Side-chain changes in a minibinder against a dehydratase medium subunit

This site on the dehydratase medium subunit from Bacillota poses a mixed chemical problem. A binder must cover a helix whose nonpolar face is bordered by charged residues, while also fitting the irregular loops and strands beside it. All structures and binding effects described here are computed, and none has been checked by experiment.

Target sequence: MMVRESTAVKPSVIIYVKPHGGQEAKVREVQAGLEEEGIPSVLRSGDGDAVGLAHRGAVESQLEVGVGVDADTMSVHMRKLPSDKPLFVSADRENPIVWRHLGYNAARLVKGIPFKVLPEKETGSIDGSGDLECRIADVVRKLLLQKL

Starting sequence of the 94-residue binder: SLKERLEQNANNFRESVLEDVGTDEELIEKLEKFLSDFLDIILSDEKVELKEIPDEDIEFLAYLMKVFIFTSDEEERKDYFSDFLTFLIRSIIQ

A model of the two together, with the target as the first chain:
Amino acid sequence: MMVRESTAVKPSVIIYVKPHGGQEAKVREVQAGLEEEGIPSVLRSGDGDAVGLAHRGAVESQLEVGVGVDADTMSVHMRKLPSDKPLFVSADRENPIVWRHLGYNAARLVKGIPFKVLPEKETGSIDGSGDLECRIADVVRKLLLQKL
Amino acid sequence: SLKERLEQNANNFRESVLEDVGTDEELIEKLEKFLSDFLDIILSDEKVELKEIPDEDIEFLAYLMKVFIFTSDEEERKDYFSDFLTFLIRSIIQ
């Protein structure tokens, strides 16, 4: 019998995936973004939508940050936010650049440093249409860009 | 002084939100007034040298405001707001 102690999970961002076709490429890009920023990640599977999965990952992570992935949506969340108030949400099902970008910013959230701006300037990102967290962010952006 | 005016404006907003977040519309109005007044105070002072704010800094400031508003622990909320002010000044003033 080989005696091995169970290794404690090192602090990692948890990527929670609702199983679906095409998930492997999404996970690979998110993991690459995290790895390029020097933050370890762990993959888990679960039920629910991307926002709820991201929050579950954030709650279970010692780094307090999670990424949720479902067929249509990806989300970055943090433990301290209410579960329905994610930090980032993206509905870009076919753009690996967006997937990697979420990985970068999940890592930067862990590090407490400024986020990378998505290279595309389109307004196609999900804004949650009237969600308070999006409106807060929009006010900050509007006033800083308008007044400065 | 500039610092005292900025602190008074910021403290008024912080205490207003800590006392009662209000409806979504009331919160957005408070936030808009706070930031508009804060920036106007800075822009009115001829001694202040401004720098261009990077887009990355704007997104981080938005994050700090969100966690200030949504975090439940009052002391953590105060810390997030203090971080917001510190980072904002660092981002826009030489």

The binder's second helix lies along the target helix, its third meets both that helix and the neighboring loops and strands, and its fourth adds peripheral contacts. Each trial mutates the reference, meaning the best design so far, and a mutation is carried forward only if it ranks better.

Trial 1 changes binder Leu61 to Lys in the third helix, where the leucine only grazes target Val140 and Leu144. The result is a large predicted loss. The complex cannot be modeled reliably, possibly because a charge is poorly tolerated beside this nonpolar surface.

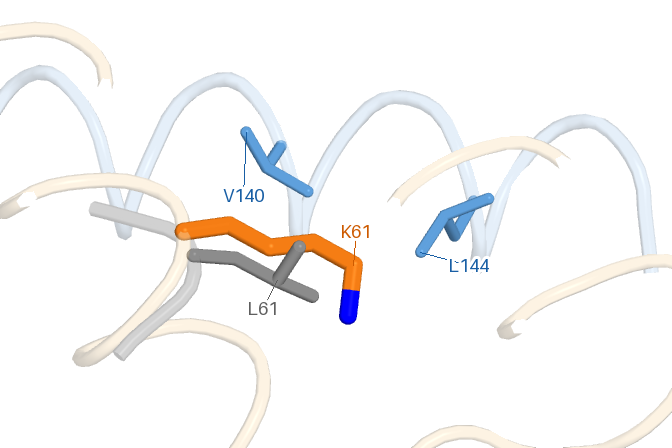
Leu61 to Lys near target Val140 and Leu144, with the old side chain gray, the new one orange and target residues blue. Each close-up shows one of several predicted models, with close polar atoms joined by dashes; only those that persist from model to model count as bonds in the text.

Trial 2 changes Lys66 to Arg in the same helix. The lysine hydrogen-bonds to the backbone of target Leu87 and rests against Glu133 and Ile136. Predicted binding is essentially unchanged, so the reference stays. Arginine keeps these contacts and adds packing against Leu87, suggesting that either long, positive side chain serves in this setting.

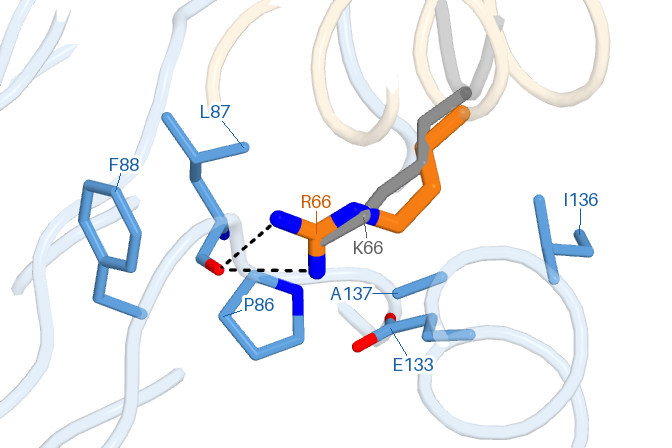
Lys66 to Arg beside target Leu87, Glu133 and Ile136.

In trial 3, the mutation is Asp40 to Asn, at a second-helix position that forms a salt bridge with target Lys147. The variant ranks worse. A hydrogen bond replaces the salt bridge, and binder Ser36 loses its own bond to Lys147. A neutral amide probably complements this lysine less well than a carboxylate does.

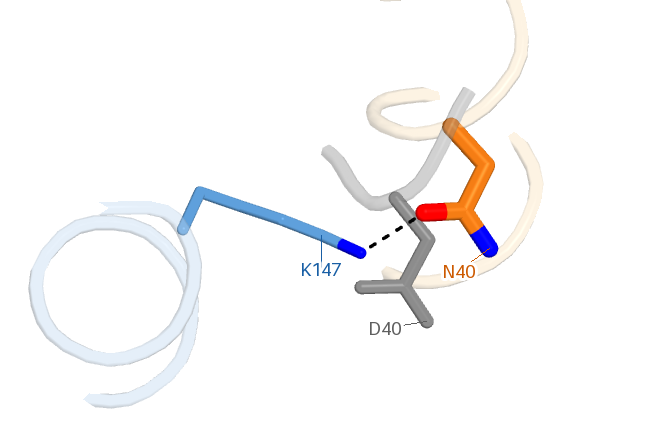
Asp40 to Asn at target Lys147, with the old binder superimposed on the new pose.

Trial 4 changes Phe60 to Pro in the third helix, where the ring covers the target loop at Gly112, Ile113 and Pro114. This is predicted to impair binding, and no dependable bound arrangement emerges. Proline lacks both the aromatic surface and a backbone amide hydrogen, so it may cost packing and disturb the helix.

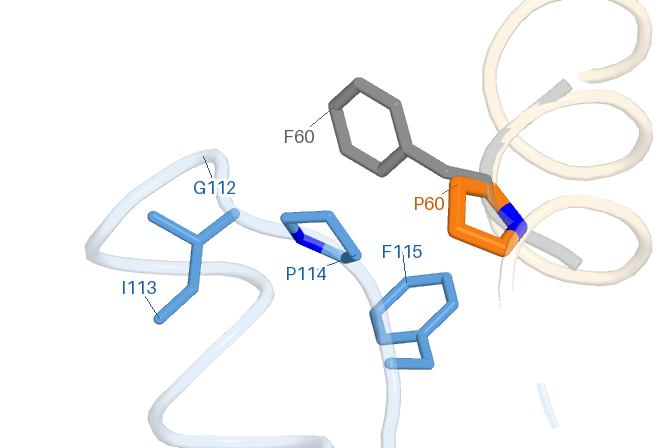
Phe60 to Pro beside the target loop from Gly112 to Phe115.

Trial 5 changes Phe87 to His in the fourth helix, opposite target Pro114, which the phenyl ring contacts. Predicted binding is reduced. Histidine only skims the proline, and elsewhere binder Glu32 and Ser36 lose their polar links to target Lys142 and Lys147. The smaller, more polar ring seems a poorer partner for proline.

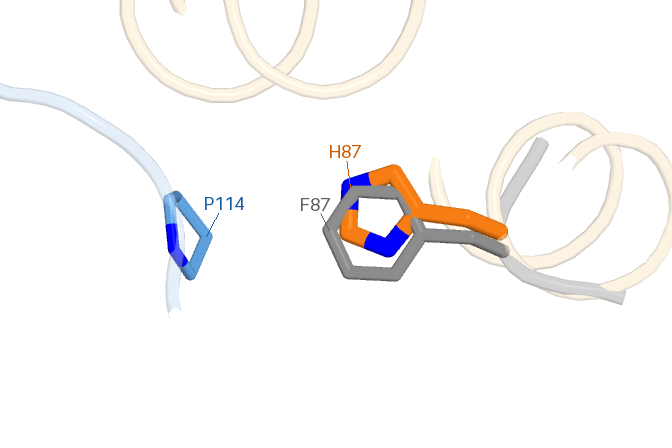
Phe87 to His opposite target Pro114.

Trial 6 changes Glu76 to Asp, also in the fourth helix, where the glutamate makes only marginal contact with target Lys80. The variant ranks better and becomes the reference. Aspartate lies against the lysine and forms a salt bridge with it. Since the charge is the same, the gain likely comes from where the shorter side chain holds its carboxylate.

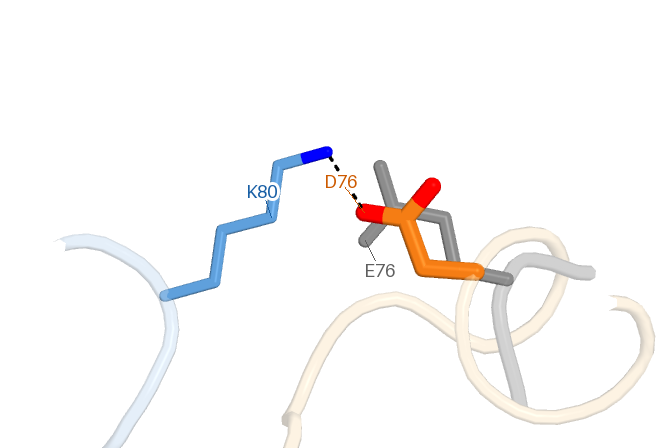
Glu76 to Asp beside target Lys80.

Trial 7 revisits the ring resting on target Pro114, changing Phe87 to Trp. The ranking is about the same, and phenylalanine stays. Tryptophan preserves the proline contact, which suggests that a largely nonpolar ring suffices and that extra area adds little.

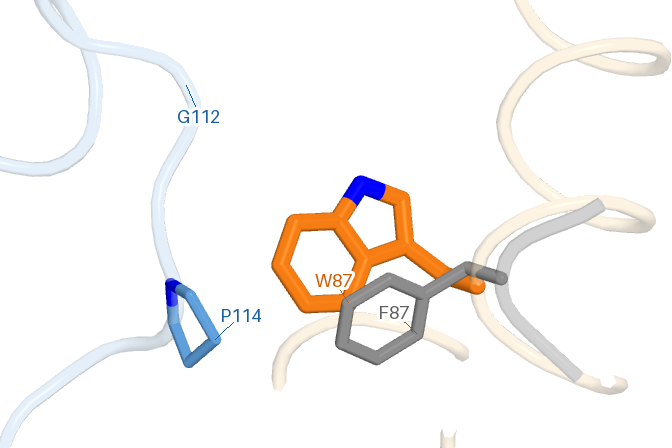
Phe87 to Trp near target Gly112 and Pro114.

Trial 8 changes Val67 to Trp in the third helix, where valine sits against target Met78 and Leu81. Predicted binding is sharply reduced. Tryptophan loses Met78 and scarcely meets Leu81, while binder Glu59 loses its salt bridge to target Arg141. The indole is probably too bulky for this space and shifts the helix.

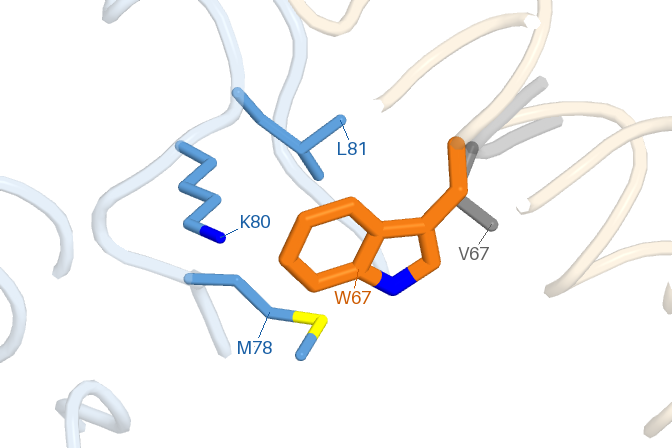
Val67 to Trp among target Met78, Lys80 and Leu81.

Trial 9 repeats Lys66 to Arg, now with Asp76 present. The lysine still bonds to the target's Leu87 backbone and touches Glu133 and Ile136. The outcome is a predicted gain, and Arg66 joins the reference. Arginine hydrogen-bonds to the backbones of both Pro86 and Leu87 while retaining Ile136. The Pro86 bond, absent in trial 2, may account for the gain, though the contacts do not explain why it forms only here.

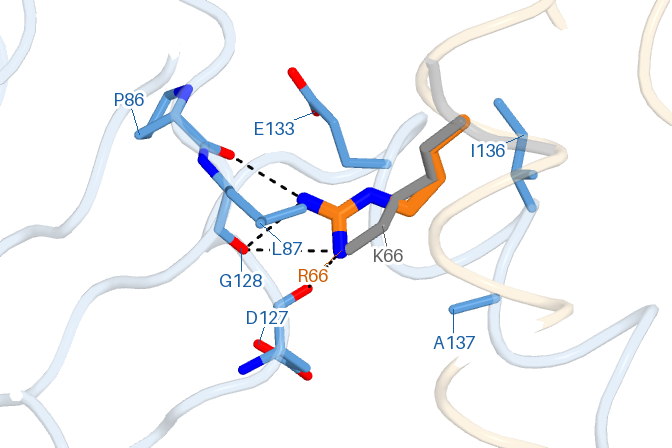
Lys66 to Arg near target Pro86, Leu87, Asp127, Glu133 and Ile136.

Trial 10 changes Phe60 to Tyr, at the ring that now spans target Gly112 through Phe115. This is predicted to improve binding and is carried forward. Tyrosine keeps the packing and adds a hydrogen bond to the Gly112 backbone, plausibly by offering its hydroxyl to an exposed peptide group. Elsewhere, target Asp127 now touches binder Arg66 but also lies near the like-charged Glu59.

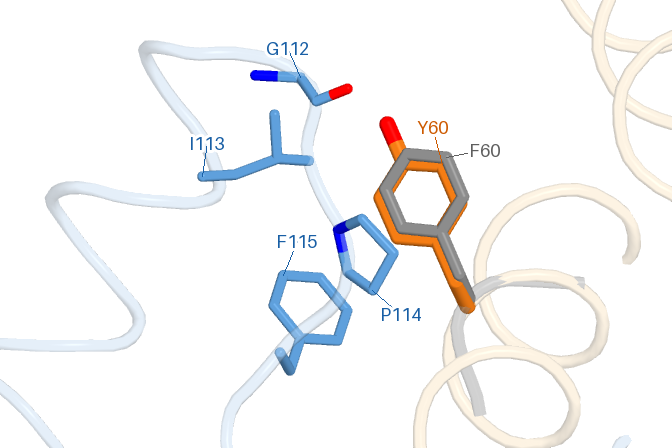
Phe60 to Tyr against target Gly112, Ile113, Pro114 and Phe115.

In trial 11, the mutation is Leu31 to Phe in the second helix, where leucine meets target Ile136 and Val139. The variant ranks far worse. Phenylalanine also reaches Val140, but binder Ile28 loses target Val139, and binder Ile58 loses Leu144 and Leu145. The larger ring appears to gain local contact at the expense of the wider fit between helices.

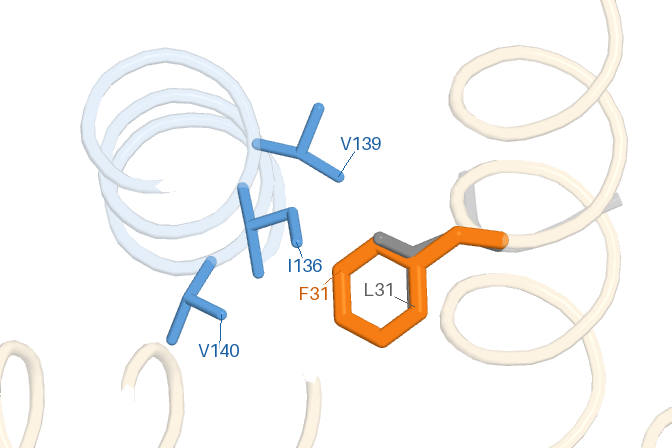
Leu31 to Phe against target Ile136, Val139 and Val140.

Trial 12 changes Leu27 to Met, one turn earlier, where leucine contacts target Leu132. The result is a predicted loss. Methionine makes no consistent contact with the target, perhaps because its flexible, unbranched chain settles less readily against Leu132.

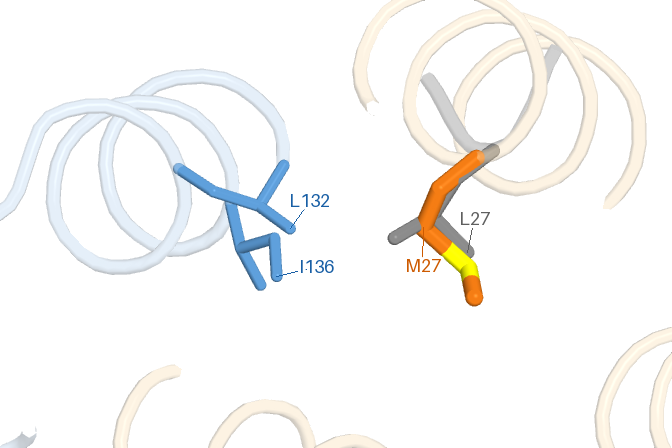
Leu27 to Met near target Leu132 and Ile136.

Trial 13 changes the adjacent Ile28 to Leu. The isoleucine lies among target Leu132, Arg135, Ile136 and Val139. Predicted binding is roughly unchanged, and the reference stands. Leucine keeps all but the Val139 contact, so this position seems to tolerate different branching at the same size.

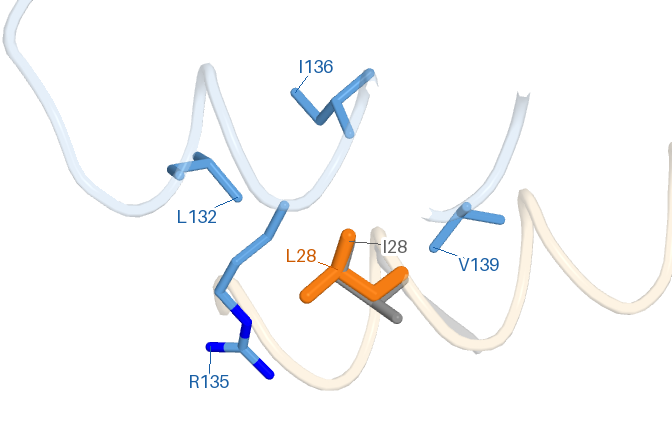
Ile28 to Leu among target Leu132, Arg135, Ile136 and Val139.

Trial 14 changes Glu56 to Met in the third helix, where glutamate leans on target Val117. A large predicted loss follows. Methionine finds no lasting partner on the target, although that small change in contacts does not explain the size of the effect.

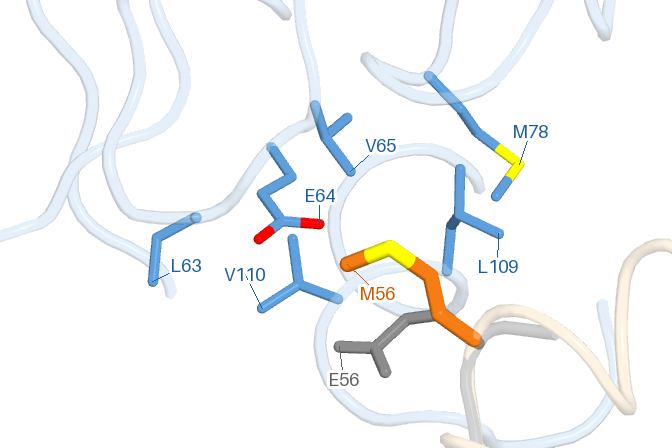
Glu56 to Met, with the old binder superimposed on the new pose and target Leu63, Glu64, Val65, Met78, Leu109 and Val110 drawn.

Trial 15 changes Val67 to Ile, at the position contacting target Met78 and Leu81. The variant ranks far worse. Isoleucine keeps both partners, so the contacts offer no clear cause. Taken with the tryptophan result, this suggests little room for anything larger than valine.

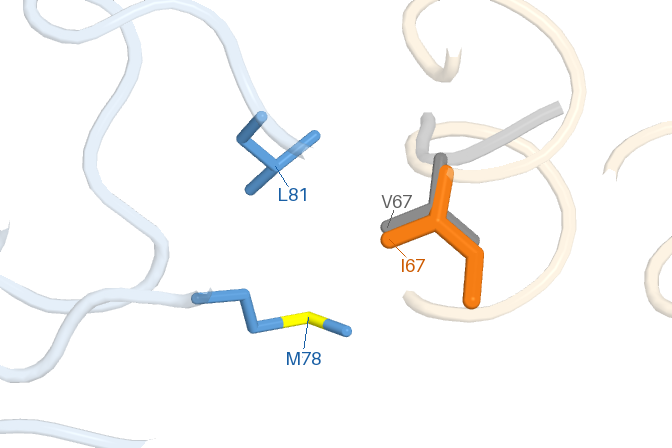
Val67 to Ile beside target Met78 and Leu81.

Trial 16 changes Tyr63 to Leu in the third helix, where the ring is surrounded by target Met78, Leu87, Leu109 and Phe115. This is predicted to impair binding severely. Leucine retains Leu87 and Phe115 but misses Met78 and Leu109, probably because it is too short to span this nonpolar patch.

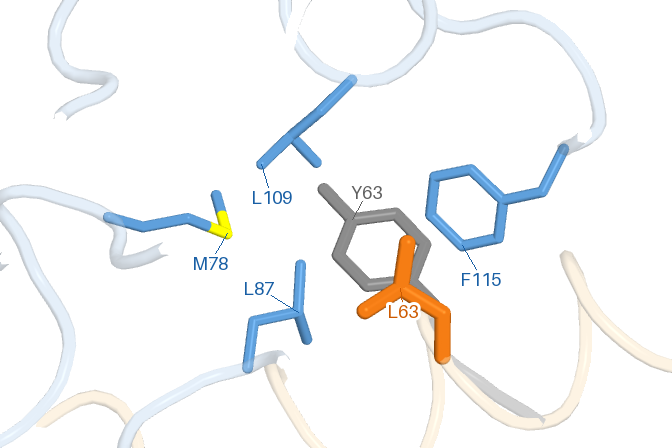
Tyr63 to Leu among target Met78, Leu87, Leu109 and Phe115.

Trial 17 changes Tyr60 to Asn. The tyrosine covers target Gly112 through Phe115 and bonds to the Gly112 backbone. Predicted binding is greatly reduced. Asparagine bonds to the Phe115 backbone instead and keeps packing only at Pro114. A hydrogen bond apparently cannot make up for the missing ring.

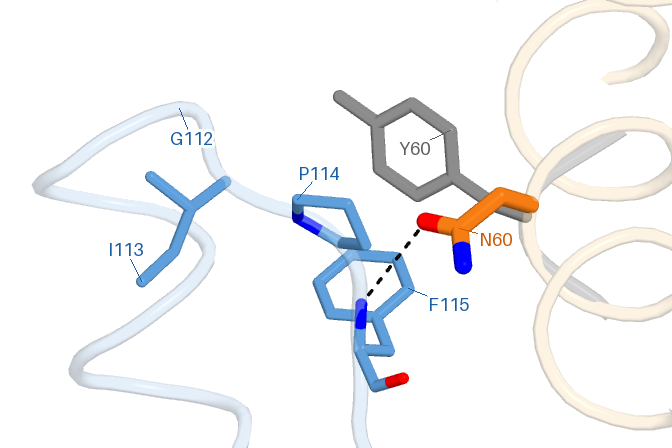
Tyr60 to Asn beside the target loop from Gly112 to Phe115.

Trial 18 changes Phe70 to Tyr in the third helix, where the ring touches target Lys85, Leu132, Glu133 and Ile136. The variant ranks worse. Tyrosine keeps only Lys85 and Leu132 and gains no hydrogen bond to the target. Unlike the hydroxyl at position 60, this one may simply displace the ring.

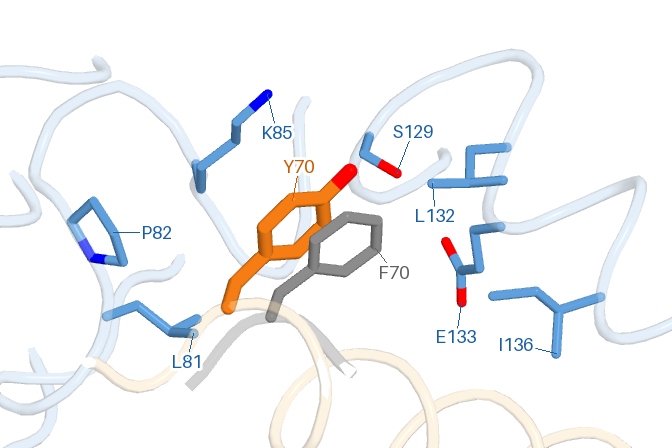
Phe70 to Tyr near target Lys85, Leu132, Glu133 and Ile136.

The best design overall is the reference established in trial 10, which combines Glu76 to Asp, Lys66 to Arg and Phe60 to Tyr. It ranks far better than the starting design, and its interface is modeled with confidence.

Final sequence: SLKERLEQNANNFRESVLEDVGTDEELIEKLEKFLSDFLDIILSDEKVELKEIPDEDIEYLAYLMRVFIFTSDEEDRKDYFSDFLTFLIRSIIQ

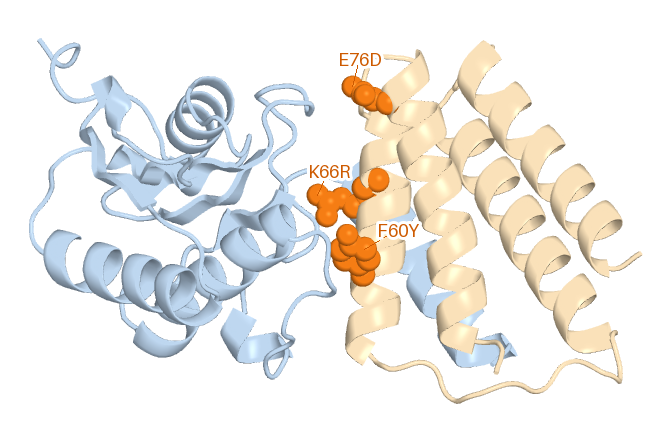
The final complex, with the target pale blue, the binder pale orange and the changed side chains Tyr60, Arg66 and Asp76 as orange spheres.

The predictions favor a binder that covers the target helix with closely fitting aliphatic side chains, including Leu27, Ile28, Leu31, Leu35, Leu39 and Ile58, with leucine also acceptable at 28. Along its border, binder Glu25, Glu32, Asp40 and Glu59 pair with target Arg135, Lys142, Lys147 and Arg141, although among these acids only Asp40 is tested. Toward the loops and strands, the models prefer tyrosine at 60 for both packing and a backbone hydrogen bond, tyrosine at 63, a compact valine at 67, phenylalanine at 70, and phenylalanine or tryptophan at 87. Aspartate at 76 suits target Lys80, and in its presence arginine at 66 is favored against the target backbone.

The same predictions argue against extra bulk at binder positions 31 and 67, loss of the rings at 60 and 63, and removal of the charge at 40. They also disfavor lysine at 61, methionine at 27 or 56, a hydroxyl at 70 and histidine at 87. Overall, they favor modest changes that add a well-placed polar bond while preserving the existing nonpolar fit.